The starting design is an 85-residue minibinder that lays two helices against FMN reductase (NADPH) from Brevibacterium.

Target sequence: MPRIVLLNGSPSTRSSTEALLIHVADDLRMHGYDTTLMNLRSLPAEALLLARTDQPQLAAALTEVQAADALVVGTPVYQASYSGLLKTFCDMLPVGVLRGVPVLPLLTGGSDGHILALDHGLKPLLSTLGATSIAAGRFINSAHISAGAGVISPGAAAEVSGLTCTGWRRFRSFWFVCAGQRVGLGRGG

Starting design: SKSLIQRLASQIRSRAAMIREMMQGGDPEELEEMVKMFSDRYEYMREQYKELVKEGSPNSEEEKKEFEDASKVFEEALEEYKKLQ

The predicted pose of the binder on its target:
């Protein structure tokens, strides 16, 4: 079963970013995918800041990305870009770790004018990590997300469903969207 | 419980099986895209494996064999695909 790793780059508890990623993870599970949501804020801060990649919790998190079949990256928009927490974690990933890994980038923030953070911030970061299959992605206005309750507005929910069912590249729909209809692959076990 | 090398080997085998199944009646355009993405991922996995072995990480001979056998399975699937082109 494909494992989808979701990275939450928000340093805040009960953030709009976390609420969005919980909804995405639930939607993916309803379609038969195995998901792991990693809240990067929960990793040991000293290990993150000082790059102590042998620290057990950090090592395990880095390994999960290295073994991921697909990646969802969620971050608040800070300073017209992704969060410093996300950057700190990503700096410790191996060169080219995202080669051949489909990636869905998601941004949250309070202003609809932050589309450049996606194209000029987050996508270049993912490209440097080797990603060549980056979905269009989305900026989701935080006003459409009820943080802490894990609830998003009907409009935001529809937008997310479009991203997970039809917004990804065609071959991703083969084993993400059509998992129950995969030709012969689900019958081995 | 499984090491990174064993997890990568398992993924390589699964992706080889997916290519072979798609060759049996899947959409040719979807197959071409799958082969491109999976080959790119496979090259990364080979590079990662070489670095882990070079670093002298505690990797048993059994784990190394597991990865090399999985690599052979994938490369055979890729050759079968190329013959259909």
């Amino acid at each position: 079963m494909p494992r989808i790793v979701l990275l939450n780059g928000s340093p805040s508890t009960r953030s709009s970013t976390e609420a969005l990623l919980i909804h995405v993870a639930d939607d993916l599970r309803m379609h038969g995918y195995d998901t792991t949501l990693m809240n990067l804020r929960s990793l040991p801060a000293e290990a993150l800041l000082l790059a102590r990649t042998d620290q057990p919790q950090l090592a395990a998190a880095l390994t999960e990305v290295q073994a991921a079949d697909a990646l969802v990256v969620g971050t608040p928009v800070y300073q017209a870009s992704y969060s410093g927490l996300l950057k700190t974690f990503c700096d410790m990933l191996p060169v080219g770790v995202l080669r051949g890994v489909p990636v869905l980038p998601l941004l949250t923030g309070g202003s609809d004018g932050h589309i450049l953070a996606l194209d000029h911030g987050l996508k270049p970061l993912l490209s440097t990590l080797g990603a060549t299959s980056i979905a269009a992605g989305r900026f989701i206005n935080s006003a459409h997300i009820s943080a802490g309750a894990g609830v998003i507005s009907p409009g935001a929910a529809a937008e997310v469903s479009g991203l997970t069912c039809t917004g990804w590249r065609r071959f991703r729909s083969f084993w993400f969207v059509c998992a129950g209809q995969r030709v012969g692959l689900g019958r081995g076990g | 419980s499984k090491s990174l090398i064993q997890r990568l080997a398992s993924q390589i085998r699964s992706r080889a099986a997916m290519i072979r199944e798609m060759m049996q009646g899947g959409d040719p355009e979807e197959l071409e895209e799958m082969v491109k993405m999976f080959s790119d991922r496979y090259e990364y996995m080979r590079e990662q494996y070489k670095e882990l072995v070079k670093e002298g990480s505690p990797n048993s001979e059994e784990e190394k064999k597991e990865f090399e056998d999985a690599s052979k399975v994938f490369e055979e699937a890729l050759e079968e695909y190329k013959k259909l082109q």

On binder helix 1, L4, R7, Q11 and R15 meet the target around T63 to D69. On helix 2, M37, D40, R41 and Y44 follow the target loop from G96 to P102. All structures and effects on binding here are computational predictions, not measurements. Each mutant is compared with the best design so far, called the parent sequence.

## Mutant 1

The replacement is D to T at position 40, where the binder's aspartate forms a salt bridge with target R99. Does this raise, lower or preserve binding?

Result: It is predicted to preserve it, and the parent sequence stays. T40 rests against target R99 and G100, so the salt bridge seems dispensable.

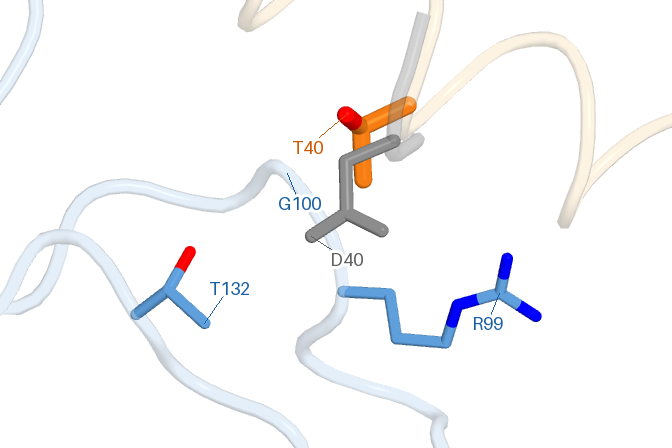
D to T at position 40 beside target R99 and G100, with the old side chain gray, the new one orange and target residues blue. These views use one predicted model apiece and draw its polar contacts as dashes; the text goes by what most predictions agree on, which may be fewer bonds.

## Mutant 2

This mutant combines R to W at position 7 and E to D at position 33. R7 pairs with target E64 near the like-charged R3, while E33 grazes target R170. Is there any binding benefit?

Result: None; it is a large predicted liability and is dropped. The binder cannot be placed reliably. Trading a salt bridge for a bulky ring may be responsible, but this pair alone cannot show that.

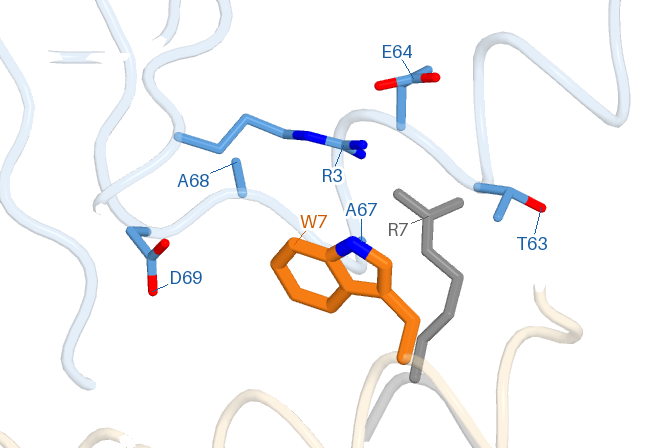
R to W at position 7, with target R3, E64 and A67.

## Mutant 3

E to D at position 43 shortens a side chain that only brushes target R99. Is this likely to hurt the interaction?

Result: No, predicted binding stays about the same, as does the parent sequence. D43 also brushes R99, so little appears to be at stake.

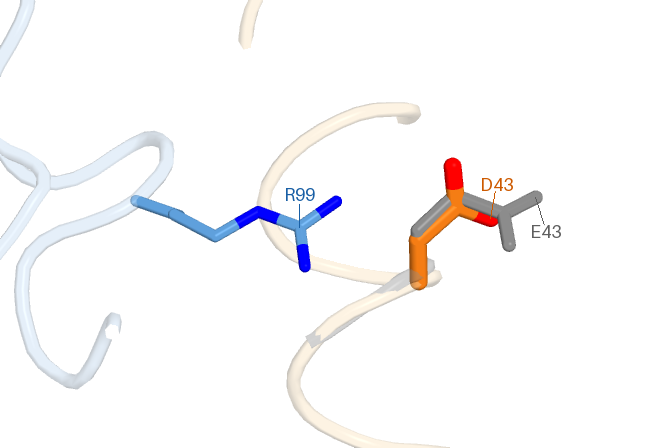
E to D at position 43, with target R99.

## Mutant 4

Here D to L at position 40 accompanies Y to R at position 44. D40 pairs with target R99, and Y44 lies against target G96, V97 and R99. Is this an upgrade?

Result: No, it is a steep predicted downgrade and is discarded. No dependable bound arrangement emerges. Plausibly, losing a ring and an acid while adding positive charge near R99 suits this loop poorly.

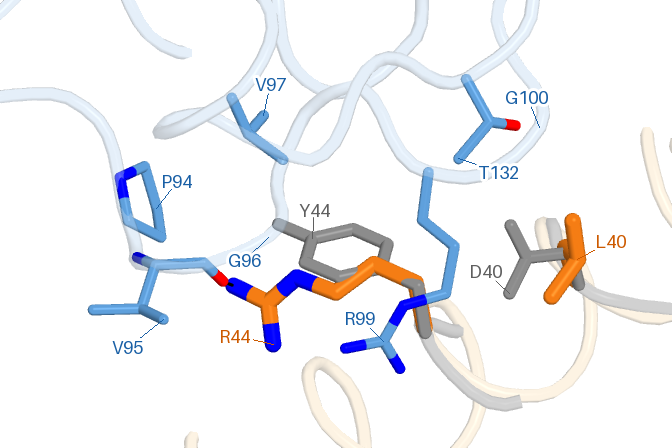
Y to R at position 44 and D to L at position 40, with target G96, V97 and R99.

## Mutant 5

The replacements are M to E at position 37 and R to K at position 41. M37 contacts target G100 and P102. R41 hydrogen-bonds to the target backbone at Q66, V97 and R99 and leans on G100 and V101. Would the binder bind better or worse?

Result: Far worse, by prediction, so neither is kept. The binder's placement becomes uncertain. Glutamate may suit the nonpolar contact badly, and lysine cannot reproduce arginine's spread of hydrogen bonds; either could matter.

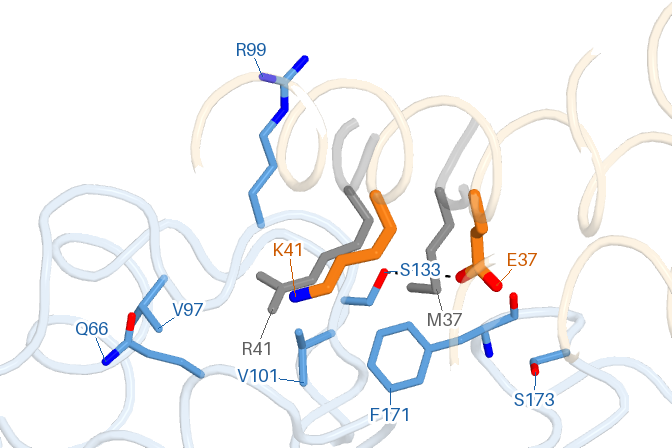
R to K at position 41 and M to E at position 37, with target Q66, V97, R99 and F171.

## Mutant 6

M to P at position 18 comes with S to D at position 60. M18 touches target W175, while S60 sits in a binder loop without lasting target contact. Does the pair improve binding, or is it a liability?

Result: It improves predicted binding, and both replacements enter the parent sequence. P18 meets target F174, binder M34 loses that contact, and D60 remains unengaged. Proline usually strains a helix, and these contacts do not clearly explain the gain.

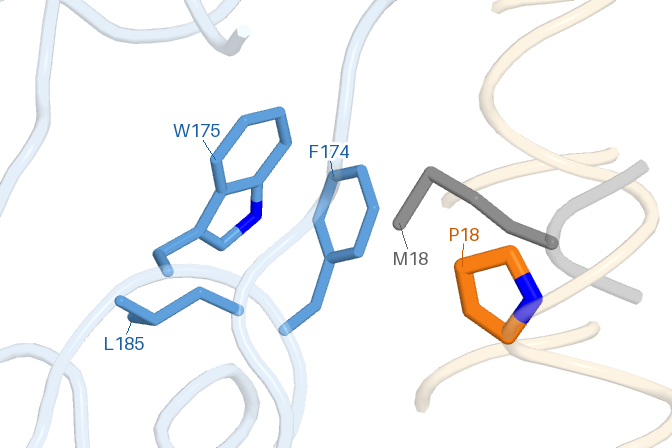
M to P at position 18, with target F174, W175 and L185.

## Mutant 7

This mutant carries M to Q at position 45 and Q to R at position 48. M45 has no stable target partner, and Q48 now only grazes target Q66. Is binding raised, lowered or preserved?

Result: It is raised in the prediction, and both are carried forward. R48 hydrogen-bonds to target Q66 and contacts P94, while Q45 stays unengaged. Binder P18, M34 and E43 gain contacts with target C178, F174 and R99, respectively. Arginine's reach may help, though its effect is not isolated.

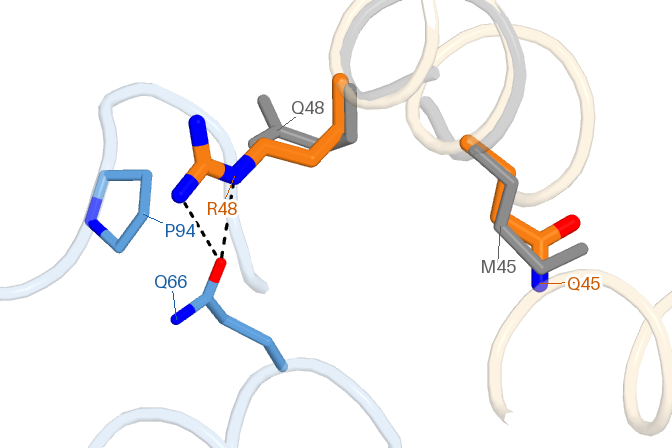
Q to R at position 48 and M to Q at position 45, with target Q66 and P94.

## Mutant 8

E to D at position 30 joins E to Y at position 47. E30 makes no persistent target contact, and E47 now just skims target R99. Does binding benefit?

Result: No benefit or harm is predicted, and the parent sequence stands. Neither new residue engages the target, suggesting that both positions are peripheral.

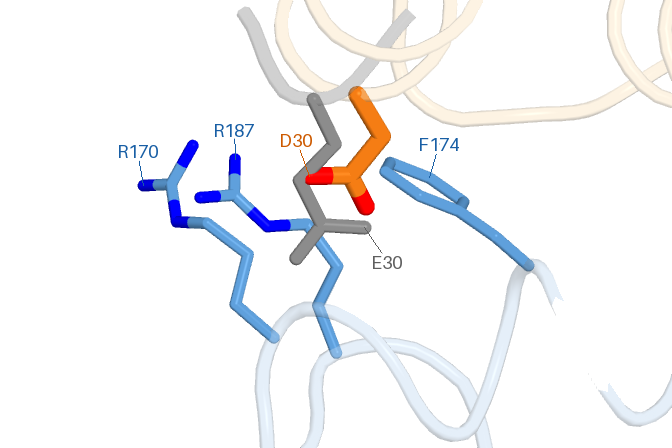
E to D at position 30, with target R170, F174 and R187.

## Mutant 9

The replacements are R to Q at position 7 and S to I at position 14. R7 pairs with target E64, touches A67 and lies near R3; S14 grazes target C178. Is the interaction likely to suffer?

Result: Yes, predicted binding falls, and both are dropped. Q7 hydrogen-bonds to target R3 and still touches A67, as binder Q11 now does, while I14 finds no partner. The lost salt bridge may outweigh the relief from repulsion by R3.

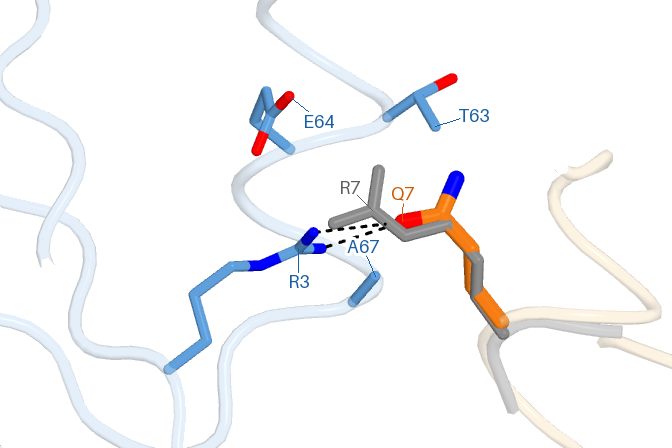
R to Q at position 7, with target R3, E64 and A67.

## Mutant 10

Here L to G at position 4 accompanies E to L at position 47. L4 nestles against target T63 and Q66, and E47 skims target R99. Is this an upgrade over the parent sequence?

Result: No, it is a large predicted downgrade and is set aside. Neither new residue holds the target. Binder Y44 gains a hydrogen bond to target Q66, while P18 loses target C178. Since position 47 tolerates tyrosine, the likelier cause is glycine, which removes packing and can loosen a helix.

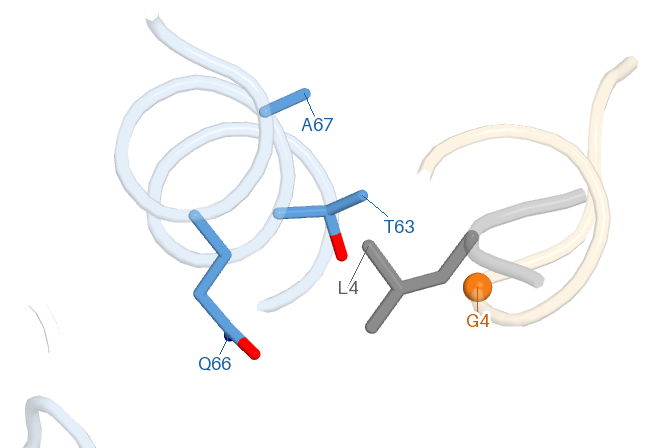
L to G at position 4, with target T63, Q66 and A67.

## Mutant 11

Y to W at position 44 enlarges a ring that lies against target G96 and V97. Would binding be better or worse?

Result: Better, as modelled, and W44 joins the parent sequence. It keeps those contacts, adds target Q66, P94 and R99, and hydrogen-bonds to the backbone of V95 and G96. The broader ring apparently fits this loop more fully.

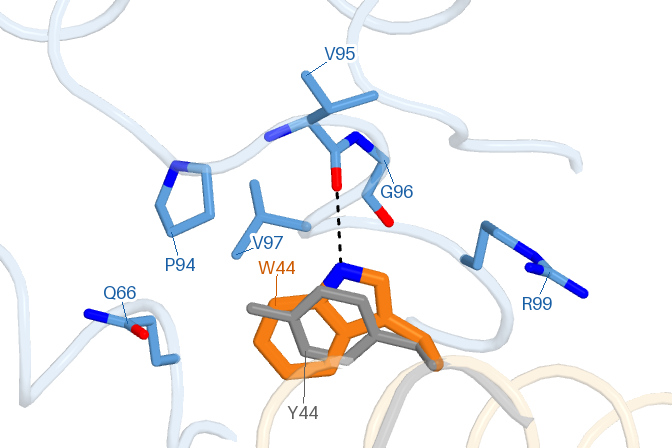
Y to W at position 44, with target Q66, P94 to V97, and R99.

## Mutant 12

R to L at position 41 changes the residue that hydrogen-bonds to the target backbone at Q66, V97 and R99. Is this an improvement or a liability?

Result: It is a severe predicted liability, so R41 stays. No reliable complex emerges. Leucine's side chain offers no hydrogen bonds, and together with the lysine mutant this suggests the site needs arginine's branched, polar tip.

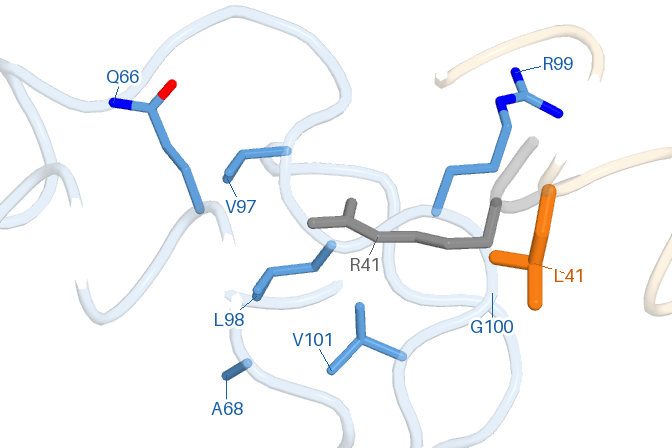
R to L at position 41, with target Q66, V97 and R99 to V101.

## Mutant 13

E to Q at position 30 removes a charge from a residue with no regular target contact. Does it raise, lower or preserve binding?

Result: It preserves computed binding, leaving the parent sequence unchanged. Q30 grazes target S173, probably too lightly to matter. Binder E43 settles against target R99, and R48 loses target P94.

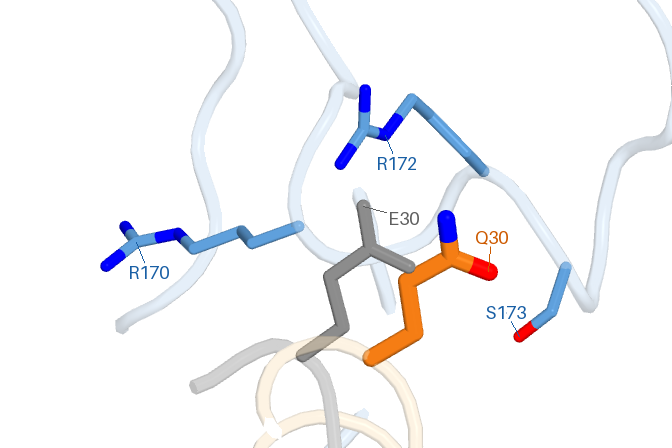
E to Q at position 30, with target R170, R172 and S173.

## Mutant 14

L to Y at position 4 puts a ring where leucine meets target T63 and Q66. Is there any binding benefit?

Result: None; it is a predicted liability, and L4 stays. Y4 keeps both contacts and hydrogen-bonds to Q66. Binder E33 gains packing against target R170, while R48 loses target P94. The contacts do not readily explain the decline, though leucine's shape may fit better.

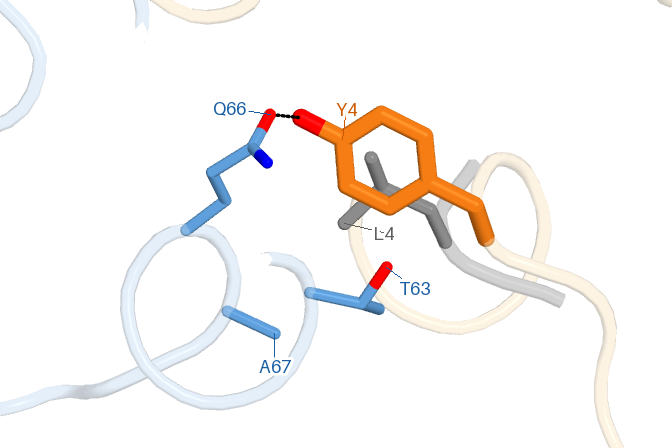
L to Y at position 4, with target T63, Q66 and A67.

## Mutant 15

This mutant pairs L to R at position 4 with E to D at position 33. L4 contacts target T63 and Q66, and E33 now forms a salt bridge with target R170. Is this likely to hurt?

Result: Yes, predicted binding drops sharply, and neither is kept. R4 scarcely reaches T63, and D33 touches R170 without the salt bridge. Lost leucine packing is a plausible cause, given the other position 4 mutants.

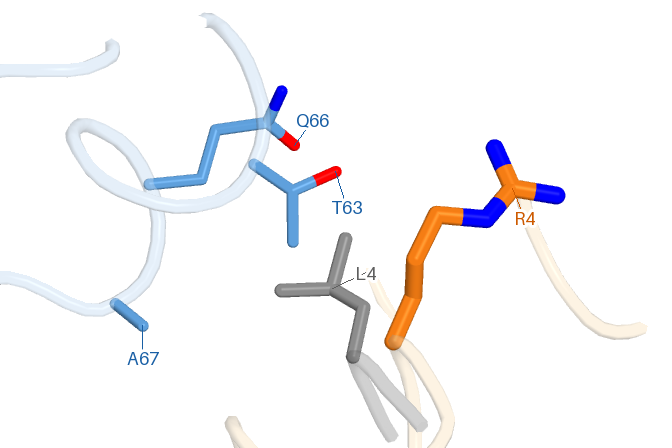
L to R at position 4, with target T63, Q66 and A67.

## Mutant 16

S to G at position 14 comes with E to D at position 33. S14 now lacks any lasting target contact, while E33 pairs with target R170. Does this improve binding, or is it a liability?

Result: Neither; it is predicted to be neutral, and the parent sequence stays. G14 remains unengaged, D33 meets target F174, and binder E43 rests against target R99. Tolerance of D33 here suggests that W7 and R4 drive the losses in mutants 2 and 15.

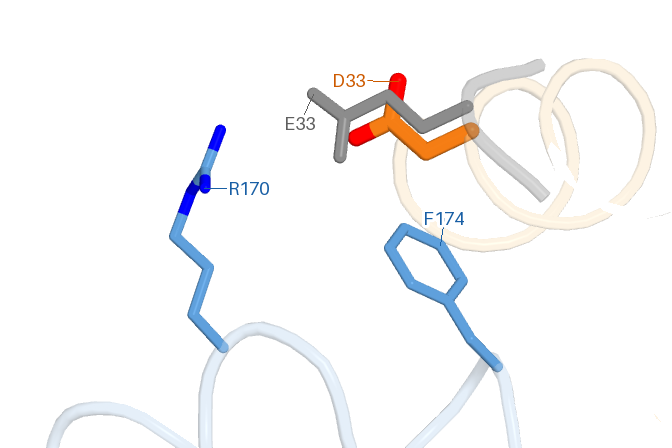
E to D at position 33, with target R170 and F174.

## What the target wants

The best design is mutant 11, which carries P18, W44, Q45, R48 and D60 and is predicted to bind far better than the start, with a confidently modelled interface.

Final design: SKSLIQRLASQIRSRAAPIREMMQGGDPEELEEMVKMFSDRYEWQRERYKELVKEGSPNDEEEKKEFEDASKVFEEALEEYKKLQ

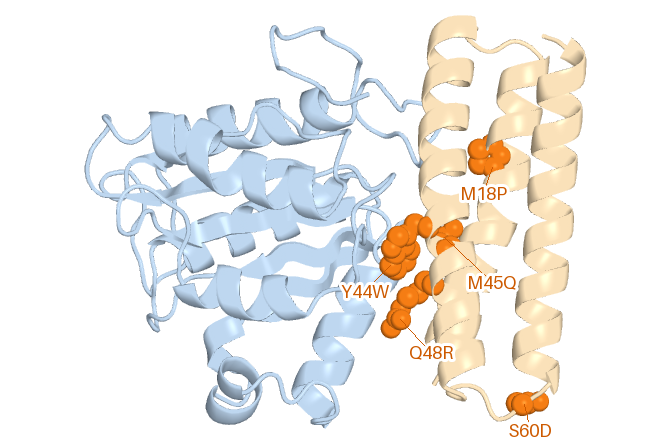
The final complex, with the target pale blue, the binder pale orange and side chains that differ from the start as orange spheres.

On binder helix 2, the predictions favor arginine at 41 to hydrogen-bond with the target backbone and tryptophan at 44 to cover the loop from P94 to R99. Methionine at 37 and arginine at 48 appear to support them, although neither is tested alone. On helix 1, they favor leucine at 4 against target T63 and Q66, and probably arginine at 7 opposite target E64. Binder P18 and D60 are supported only as a pair.

Binder positions 14, 30, 33, 40, 43 and 47 each tolerate at least one replacement. The predictions argue against replacing R41, putting glycine, tyrosine or arginine at 4, giving up the salt bridge at 7, or combining leucine at 40 with arginine at 44.